A leucine on a loop of the target, a cystatin domain-containing protein from Plesiomonas shigelloides, sits where the first two helices of a 63-residue minibinder come together, and both helices lean on it.

Target: MKKMLMVAALCAGLSGVSLSSYAAPAQKPLMGGWSAAEVTPQAKQAAEFAFKASNVSSKLDKVIAVQQQVVSGMNYKVIYQLADGSRWQAQVYRALDGHEELHALNRIPANQ

Starting binder: SMSIGERAAKEIIKQIKKLEKKGKKDDKKMKKVNKLYVEFWENGLDNDEIAAEILEKVLDVLS

The predicted pose of the binder on its target:
Amino acid sequence: MKKMLMVAALCAGLSGVSLSSYAAPAQKPLMGGWSAAEVTPQAKQAAEFAFKASNVSSKLDKVIAVQQQVVSGMNYKVIYQLADGSRWQAQVYRALDGHEELHALNRIPANQ
Amino acid sequence: SMSIGERAAKEIIKQIKKLEKKGKKDDKKMKKVNKLYVEFWENGLDNDEIAAEILEKVLDVLS
């Protein structure tokens, strides 16, 4: 059974979403670590961006959890669910000018 | 010609960076500024009056 290795290798190698670095260039934390946040309109927008950037054939169902980190802009870490029942975690940067960057994207393994 | 919101954001970030360089001895001030930045991010980016009000509060905390 080789379940544990496939997800990590796939997420690390996806060129279509540009997941080449975990140290986000230029976006240094200003306030320390990540903190839990509510599902605000801004957090929903980050989840929508990650879903669209993923090119997964489904629909965004809901945002399950949000963390945020103050930078020059805002970093979001969102867990969202698609209509097919899959769950994903994404890290999205939103700059002061409104542009967004996908900094990480991982499918969360099914609970089995 | 930056908006008041964009200018406020840059000034708040400048003040946060100054506190970071001084270390963590201003933990109480950093918590207050963190809350004000989040409020600015959620409500002030597209509202010049709110942005100006929040910037004044940040400067007052740091005075």

That leucine is target L96. The starting binder also covers target L30 and M31 and the strand-and-loop stretch from V70 to Y76. The structures here are computed, and every effect on binding is predicted from them rather than measured. Each candidate is compared with the reference, the best design so far, which at first is the starting binder.

## Candidate 1: positions 13 and 34

The first swaps are I to Y at position 13 and N to V at position 34. I13, on helix 1, rests against target L30, S72 and L96, while N34, on helix 2, meets M31. The predicted effect is strongly negative. No reliable binding pose emerges, and either swap could be responsible.

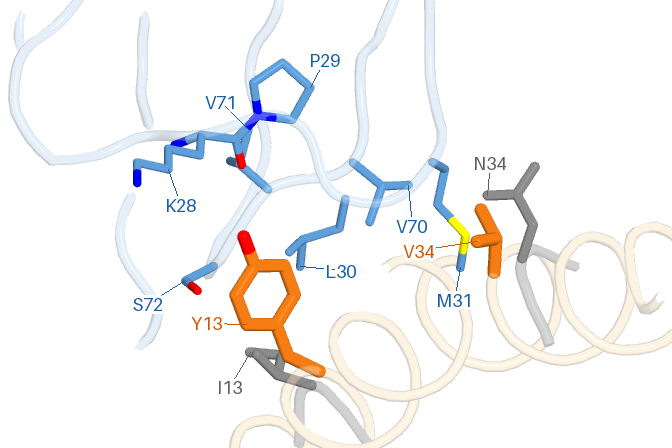
I to Y at position 13 and N to V at position 34, overlaid on the reference pose near target L30, M31 and S72, with old side chains gray, new ones orange and target residues blue. Throughout, dashed lines are the polar contacts of just the one model drawn; some don't hold up in repeat predictions, and the text doesn't count them.

## Candidate 2: positions 16 and 34

Next come I to W at position 16 and N to G at position 34. Both old residues touch target M31, and I16 also reaches L30. The predicted effect is negative, with the binder's placement uncertain. Tryptophan may be too bulky, or glycine may loosen helix 2.

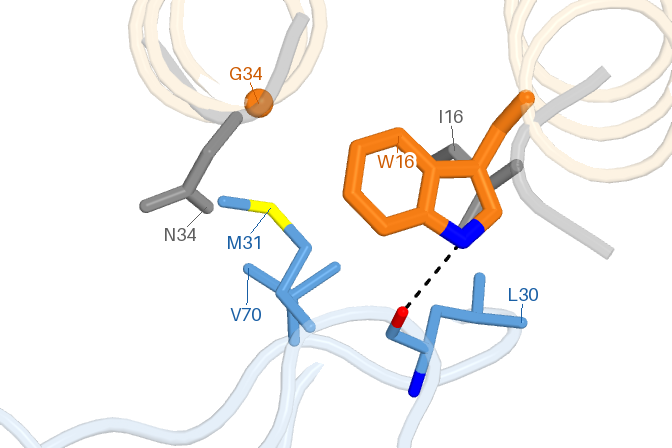
I to W at position 16 and N to G at position 34, beside target L30, M31 and V70.

## Candidate 3: positions 17 and 38

This candidate pairs K to R at position 17 with V to L at position 38. K17 lies against target L30, and V38 grazes Q68 and V70. Together they have a negative predicted effect. Both swaps are conservative, and there is no dependable pose to explain the loss.

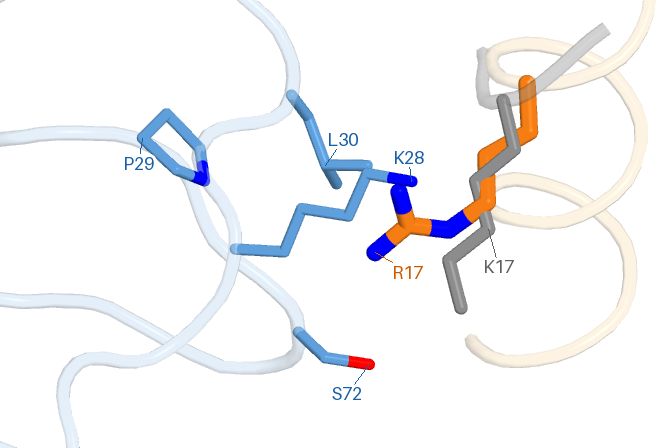
K to R at position 17, near target K28, P29 and L30.

## Candidate 4: positions 6 and 41

E to Q at position 6 accompanies W to L at position 41. E6 has no steady partner, whereas W41 sits among target G73, M74, R94 and L96 and hydrogen-bonds to Y76. The predicted effect is sharply negative, and the pose is unresolved. Losing the well-connected ring seems the likelier cause.

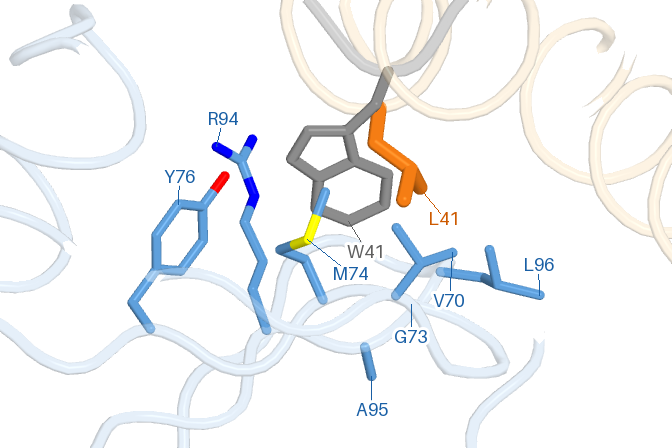
W to L at position 41, among target M74, Y76, R94 and L96.

## Candidate 5: positions 16 and 34

Here the swaps are I to Y at position 16 and N to Q at position 34, on the patch facing target L30 and M31. The predicted effect is essentially neutral, so the reference stays. Y16 touches both target residues and Q34 adds a hydrogen bond to the M31 backbone. Binder I13, K17 and M30 lose some packing, which may cancel the gain.

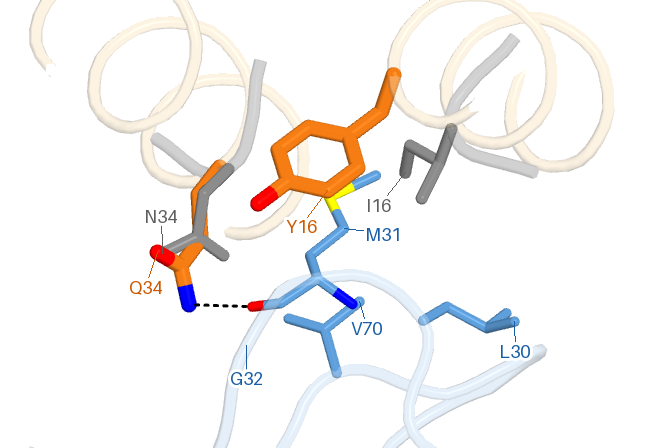
I to Y at position 16 and N to Q at position 34, with target L30, M31 and G32.

## Candidate 6: positions 9 and 42

A to F at position 9 comes with E to L at position 42. A9 contacts target L96, and the backbone of E42 hydrogen-bonds to target Q42. A large negative effect is predicted, with no trustworthy pose. Phenylalanine may not fit where alanine approaches L96, though the lost glutamate could also matter.

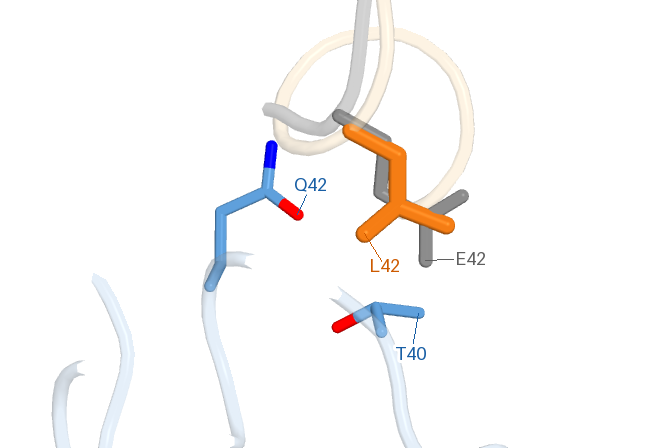
E to L at position 42, beside target T40 and Q42.

## Candidate 7: positions 30 and 41

Helix 2 takes M to Y at position 30 and W to V at position 41. M30 touches target M31, and W41 occupies the site between M74 and L96. The predicted effect is heavily negative, and no clear pose forms. As in candidate 4, a smaller aliphatic residue probably cannot replace the ring.

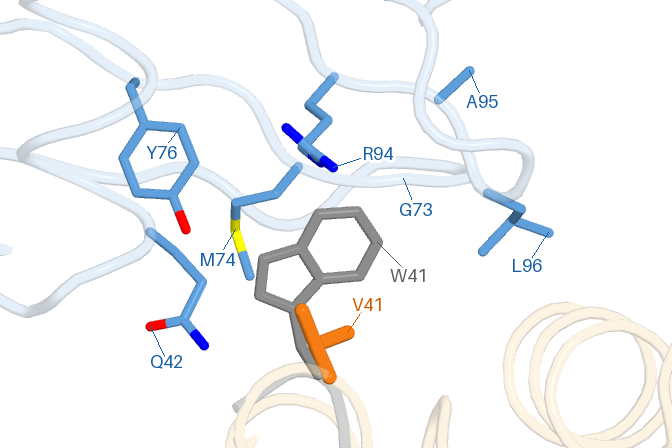
W to V at position 41, overlaid on the reference pose near target M74, Y76, R94 and L96.

## Candidate 8: positions 37 and 42

The swaps are Y to W at position 37 and E to W at position 42. Y37 lies on target V70 and M74 and hydrogen-bonds to the V71 and G73 backbone, while E42 meets target Q42. The predicted effect is strongly negative. The binder cannot be placed reliably, perhaps because tryptophan lacks the hydroxyl suited to that backbone.

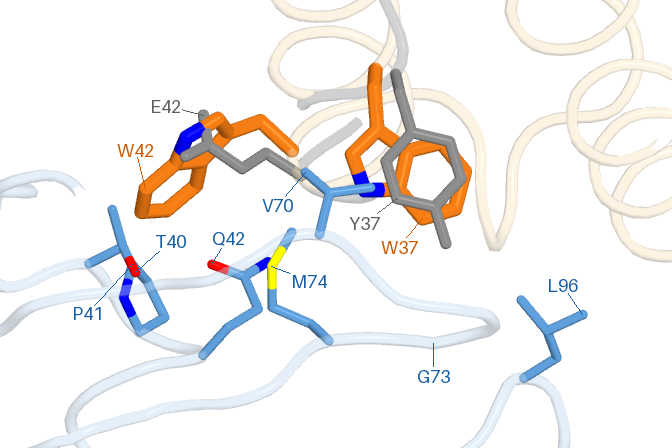
Y to W at position 37 and E to W at position 42, overlaid on the reference pose near target Q42, V70 and M74.

## Candidate 9: positions 9 and 20

Helix 1 receives A to L at position 9 and E to D at position 20. A9 abuts target L96, and E20 only brushes P29 and L30. Again the predicted effect is very negative and the pose uncertain. With candidate 6, this suggests little room at position 9, although aspartate also favors helices less than glutamate does.

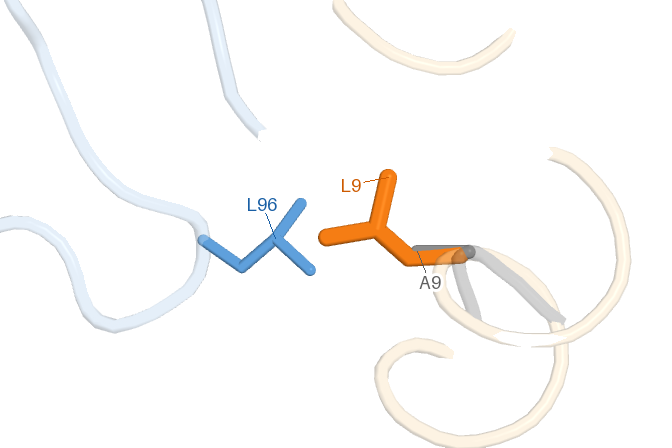
A to L at position 9, overlaid on the reference pose beside target L96.

## Candidate 10: positions 13 and 41

I to F at position 13 joins W to Y at position 41. Both old residues touch target L96, with I13 also on L30 and S72, and W41 bonded to Y76. The predicted effect is positive, and this becomes the reference.

The pose shifts. F13 leaves target L96 and gains V70 and V71, while Y41 trades the Y76 hydrogen bond for bonds to the backbone and side chain of R94. Binder E6 now reaches L96 and binder I4 meets the target's N-terminal helix, as I16 and N34 release M31. Tyrosine plausibly keeps the aromatic packing that leucine and valine could not, but the two swaps share the credit.

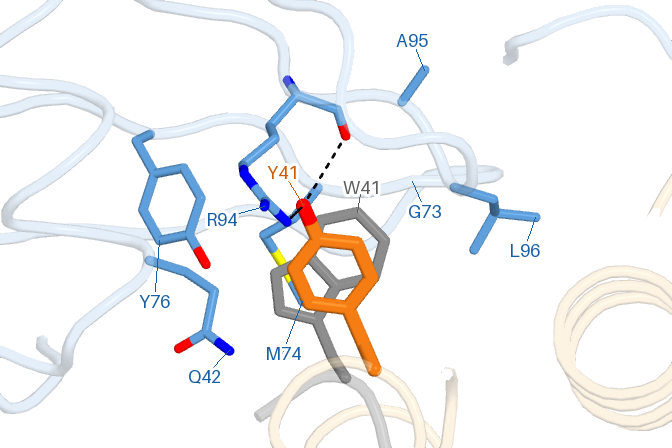
W to Y at position 41, with the old binder overlaid on the new pose, near target M74, Y76, R94 and L96.

## Candidate 11: positions 6 and 24

E to Q at position 6 returns, alongside K to P at position 24. E6 rests on target L96 and D97, and K24 sits in a loop with no lasting target contact. A positive effect is predicted, and both swaps carry forward. Contacts at these positions are unchanged, so they offer no explanation. Removing a negative charge beside D97 may help, as may stiffening the loop.

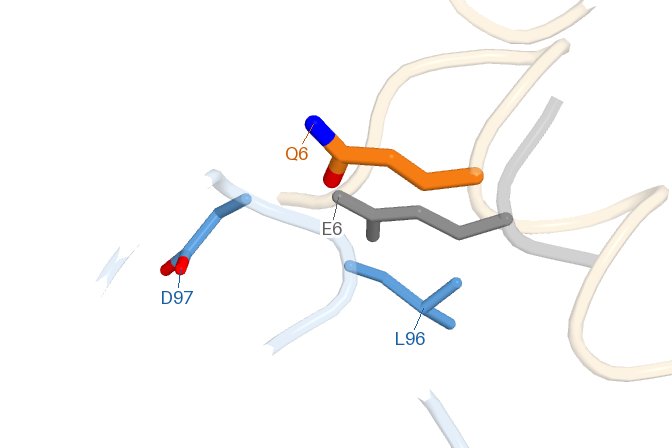
E to Q at position 6, beside target L96 and D97.

## Candidate 12: positions 31 and 42

Now K to Y at position 31 goes with E to Q at position 42. K31 has no regular partner, and E42 bonds through its backbone to target Q42. The predicted effect is steeply negative. Yet that bond survives, the new glutamine meets target T40, and Y31 skims L30. The contacts do not explain the drop, though the glutamate's charge may matter.

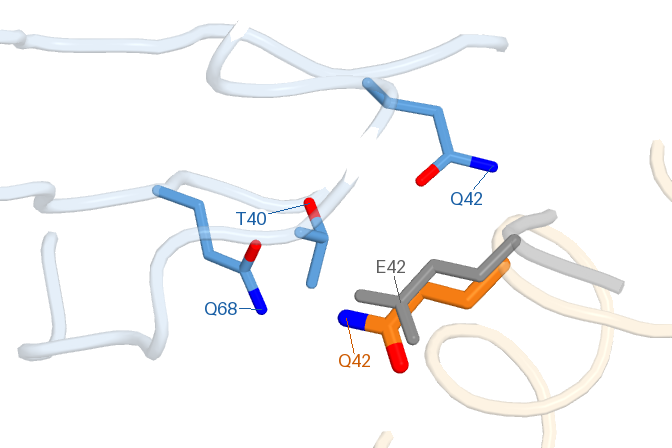
E to Q at binder position 42, near target T40, Q42 and Q68.

## Candidate 13: positions 34, 51 and 55

This candidate combines N to S at position 34, A to Y at position 51 and L to M at position 55. N34 touches target V70; on helix 3, A51 touches V7, and L55 both V7 and L10. The predicted effect is strongly negative. In a shifted pose, S34 leaves V70, Y51 meets target K3 and M6, and M55 meets M6 and L10. The bulkier tyrosine may displace the target's N-terminal helix.

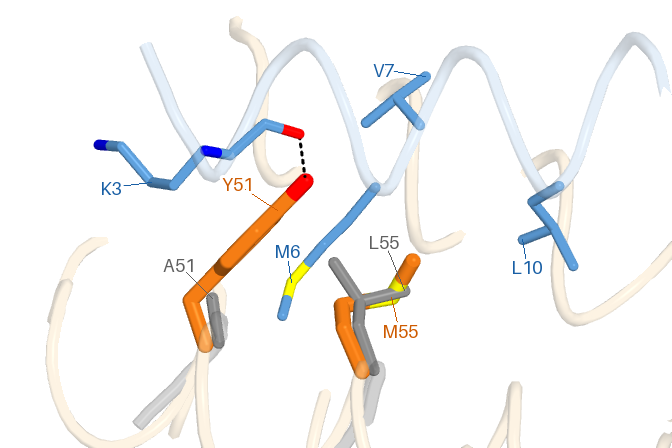
A to Y at position 51 and L to M at position 55, with the old binder overlaid on the new pose, near target K3, M6, V7 and L10.

## Candidate 14: positions 6 and 11

Q to Y at position 6 is paired with E to T at position 11. Q6 contacts target L96 and D97, while E11 lies along C11 and L14 and hydrogen-bonds to S15. The predicted effect is negative by a wide margin, leaving no credible pose. Threonine may be too short to reach S15, or tyrosine may crowd L96.

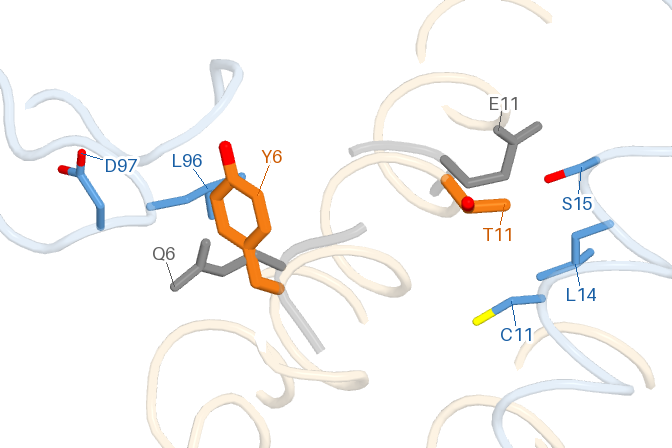
Q to Y at position 6 and E to T at position 11, with target L14, S15, L96 and D97.

## Candidate 15: positions 37 and 48

The swaps are Y to F at position 37 and D to E at position 48. Y37 bonds to the target backbone at V71 and G73, and D48 touches K3 and M4. A strongly negative effect is predicted. The pose moves, F37 contacts target L30 and V70 without those hydrogen bonds, and E48 scarcely reaches M4. Together with candidate 8, this points to the hydroxyl, though neither candidate isolates it.

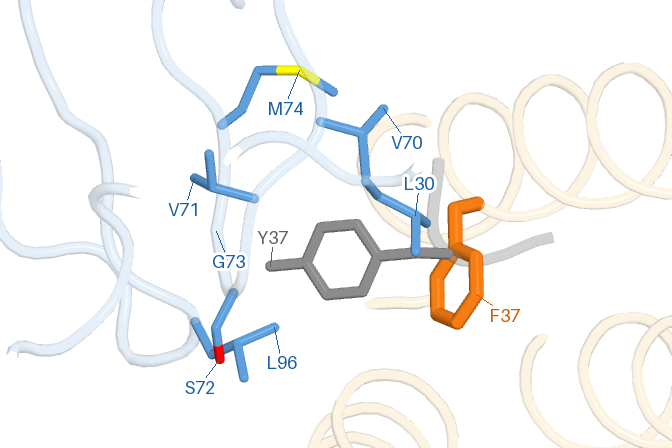
Y to F at position 37, near target L30, V70, V71 and G73.

## Candidate 16: positions 30, 31 and 53

M to Y at position 30 and K to Y at position 31 come with E to K at position 53. Of the old residues, only M30 steadily touches the target, at M31. The predicted effect is positive, and all three swaps enter the reference.

Y30 keeps M31 and hydrogen-bonds to the target G32 backbone, Y31 lies against K28, and K53 stays free. A fuller grip on this loop is a plausible reason. Both tyrosines appeared in earlier losing candidates, which casts more suspicion on their companion swaps at positions 41 and 42.

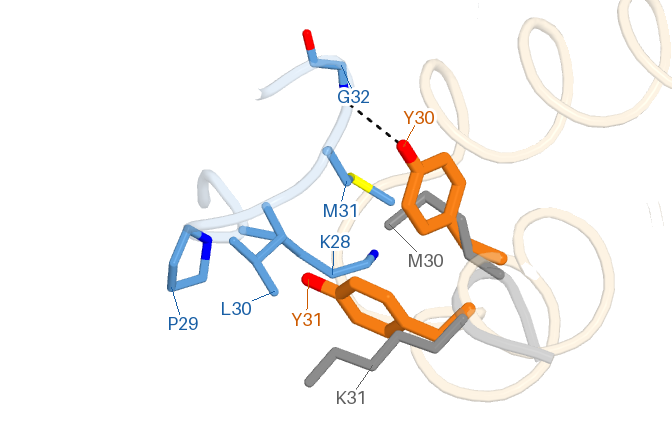
M to Y at position 30 and K to Y at position 31, beside target K28, M31 and G32.

## Candidate 17: positions 6 and 59

Q to M at position 6 accompanies L to P at position 59. Q6 sits on target L96 and D97, and L59 on L10 and L14. The predicted effect is severely negative, with no settled pose. Proline probably disrupts helix 3, though methionine may contribute.

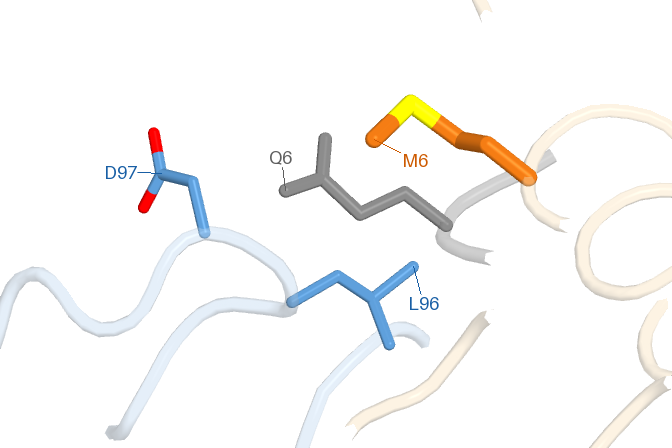
Q to M at position 6, overlaid on the reference pose beside target L96 and D97.

## What this target wants

Candidate 16 is the best design, with a confidently modelled interface and a strongly positive predicted effect relative to the start. It carries Q6, F13, P24, Y30, Y31, Y41 and K53.

Final binder: SMSIGQRAAKEIFKQIKKLEKKGPKDDKKYYKVNKLYVEFYENGLDNDEIAAKILEKVLDVLS

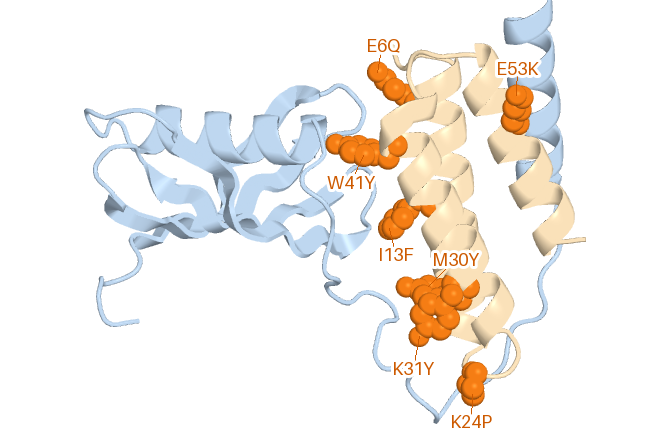
The final complex, with the target pale blue, the binder pale orange and side chains that differ from the start as orange spheres.

The predictions favor aromatic residues on helix 2 that both pack and hydrogen-bond: Y37 at the backbone of target V71 and G73, Y41 at R94 beside L96, and Y30 at M31 and G32. On helix 1 they favor a small A9 and a neutral, polar Q6 against target L96, with hydrophobic F13 over V70 to S72. The target's N-terminal helix is met by binder I4, L55 and L59 through nonpolar packing, and by E11 through a hydrogen bond to S15.

Because the swaps always come in groups, advice on any single position is an inference. With that limit, the predictions argue against bulk at binder position 9, replacing the tyrosine at 37, an aliphatic residue at 41, giving up the glutamate at 42, and proline within helix 3.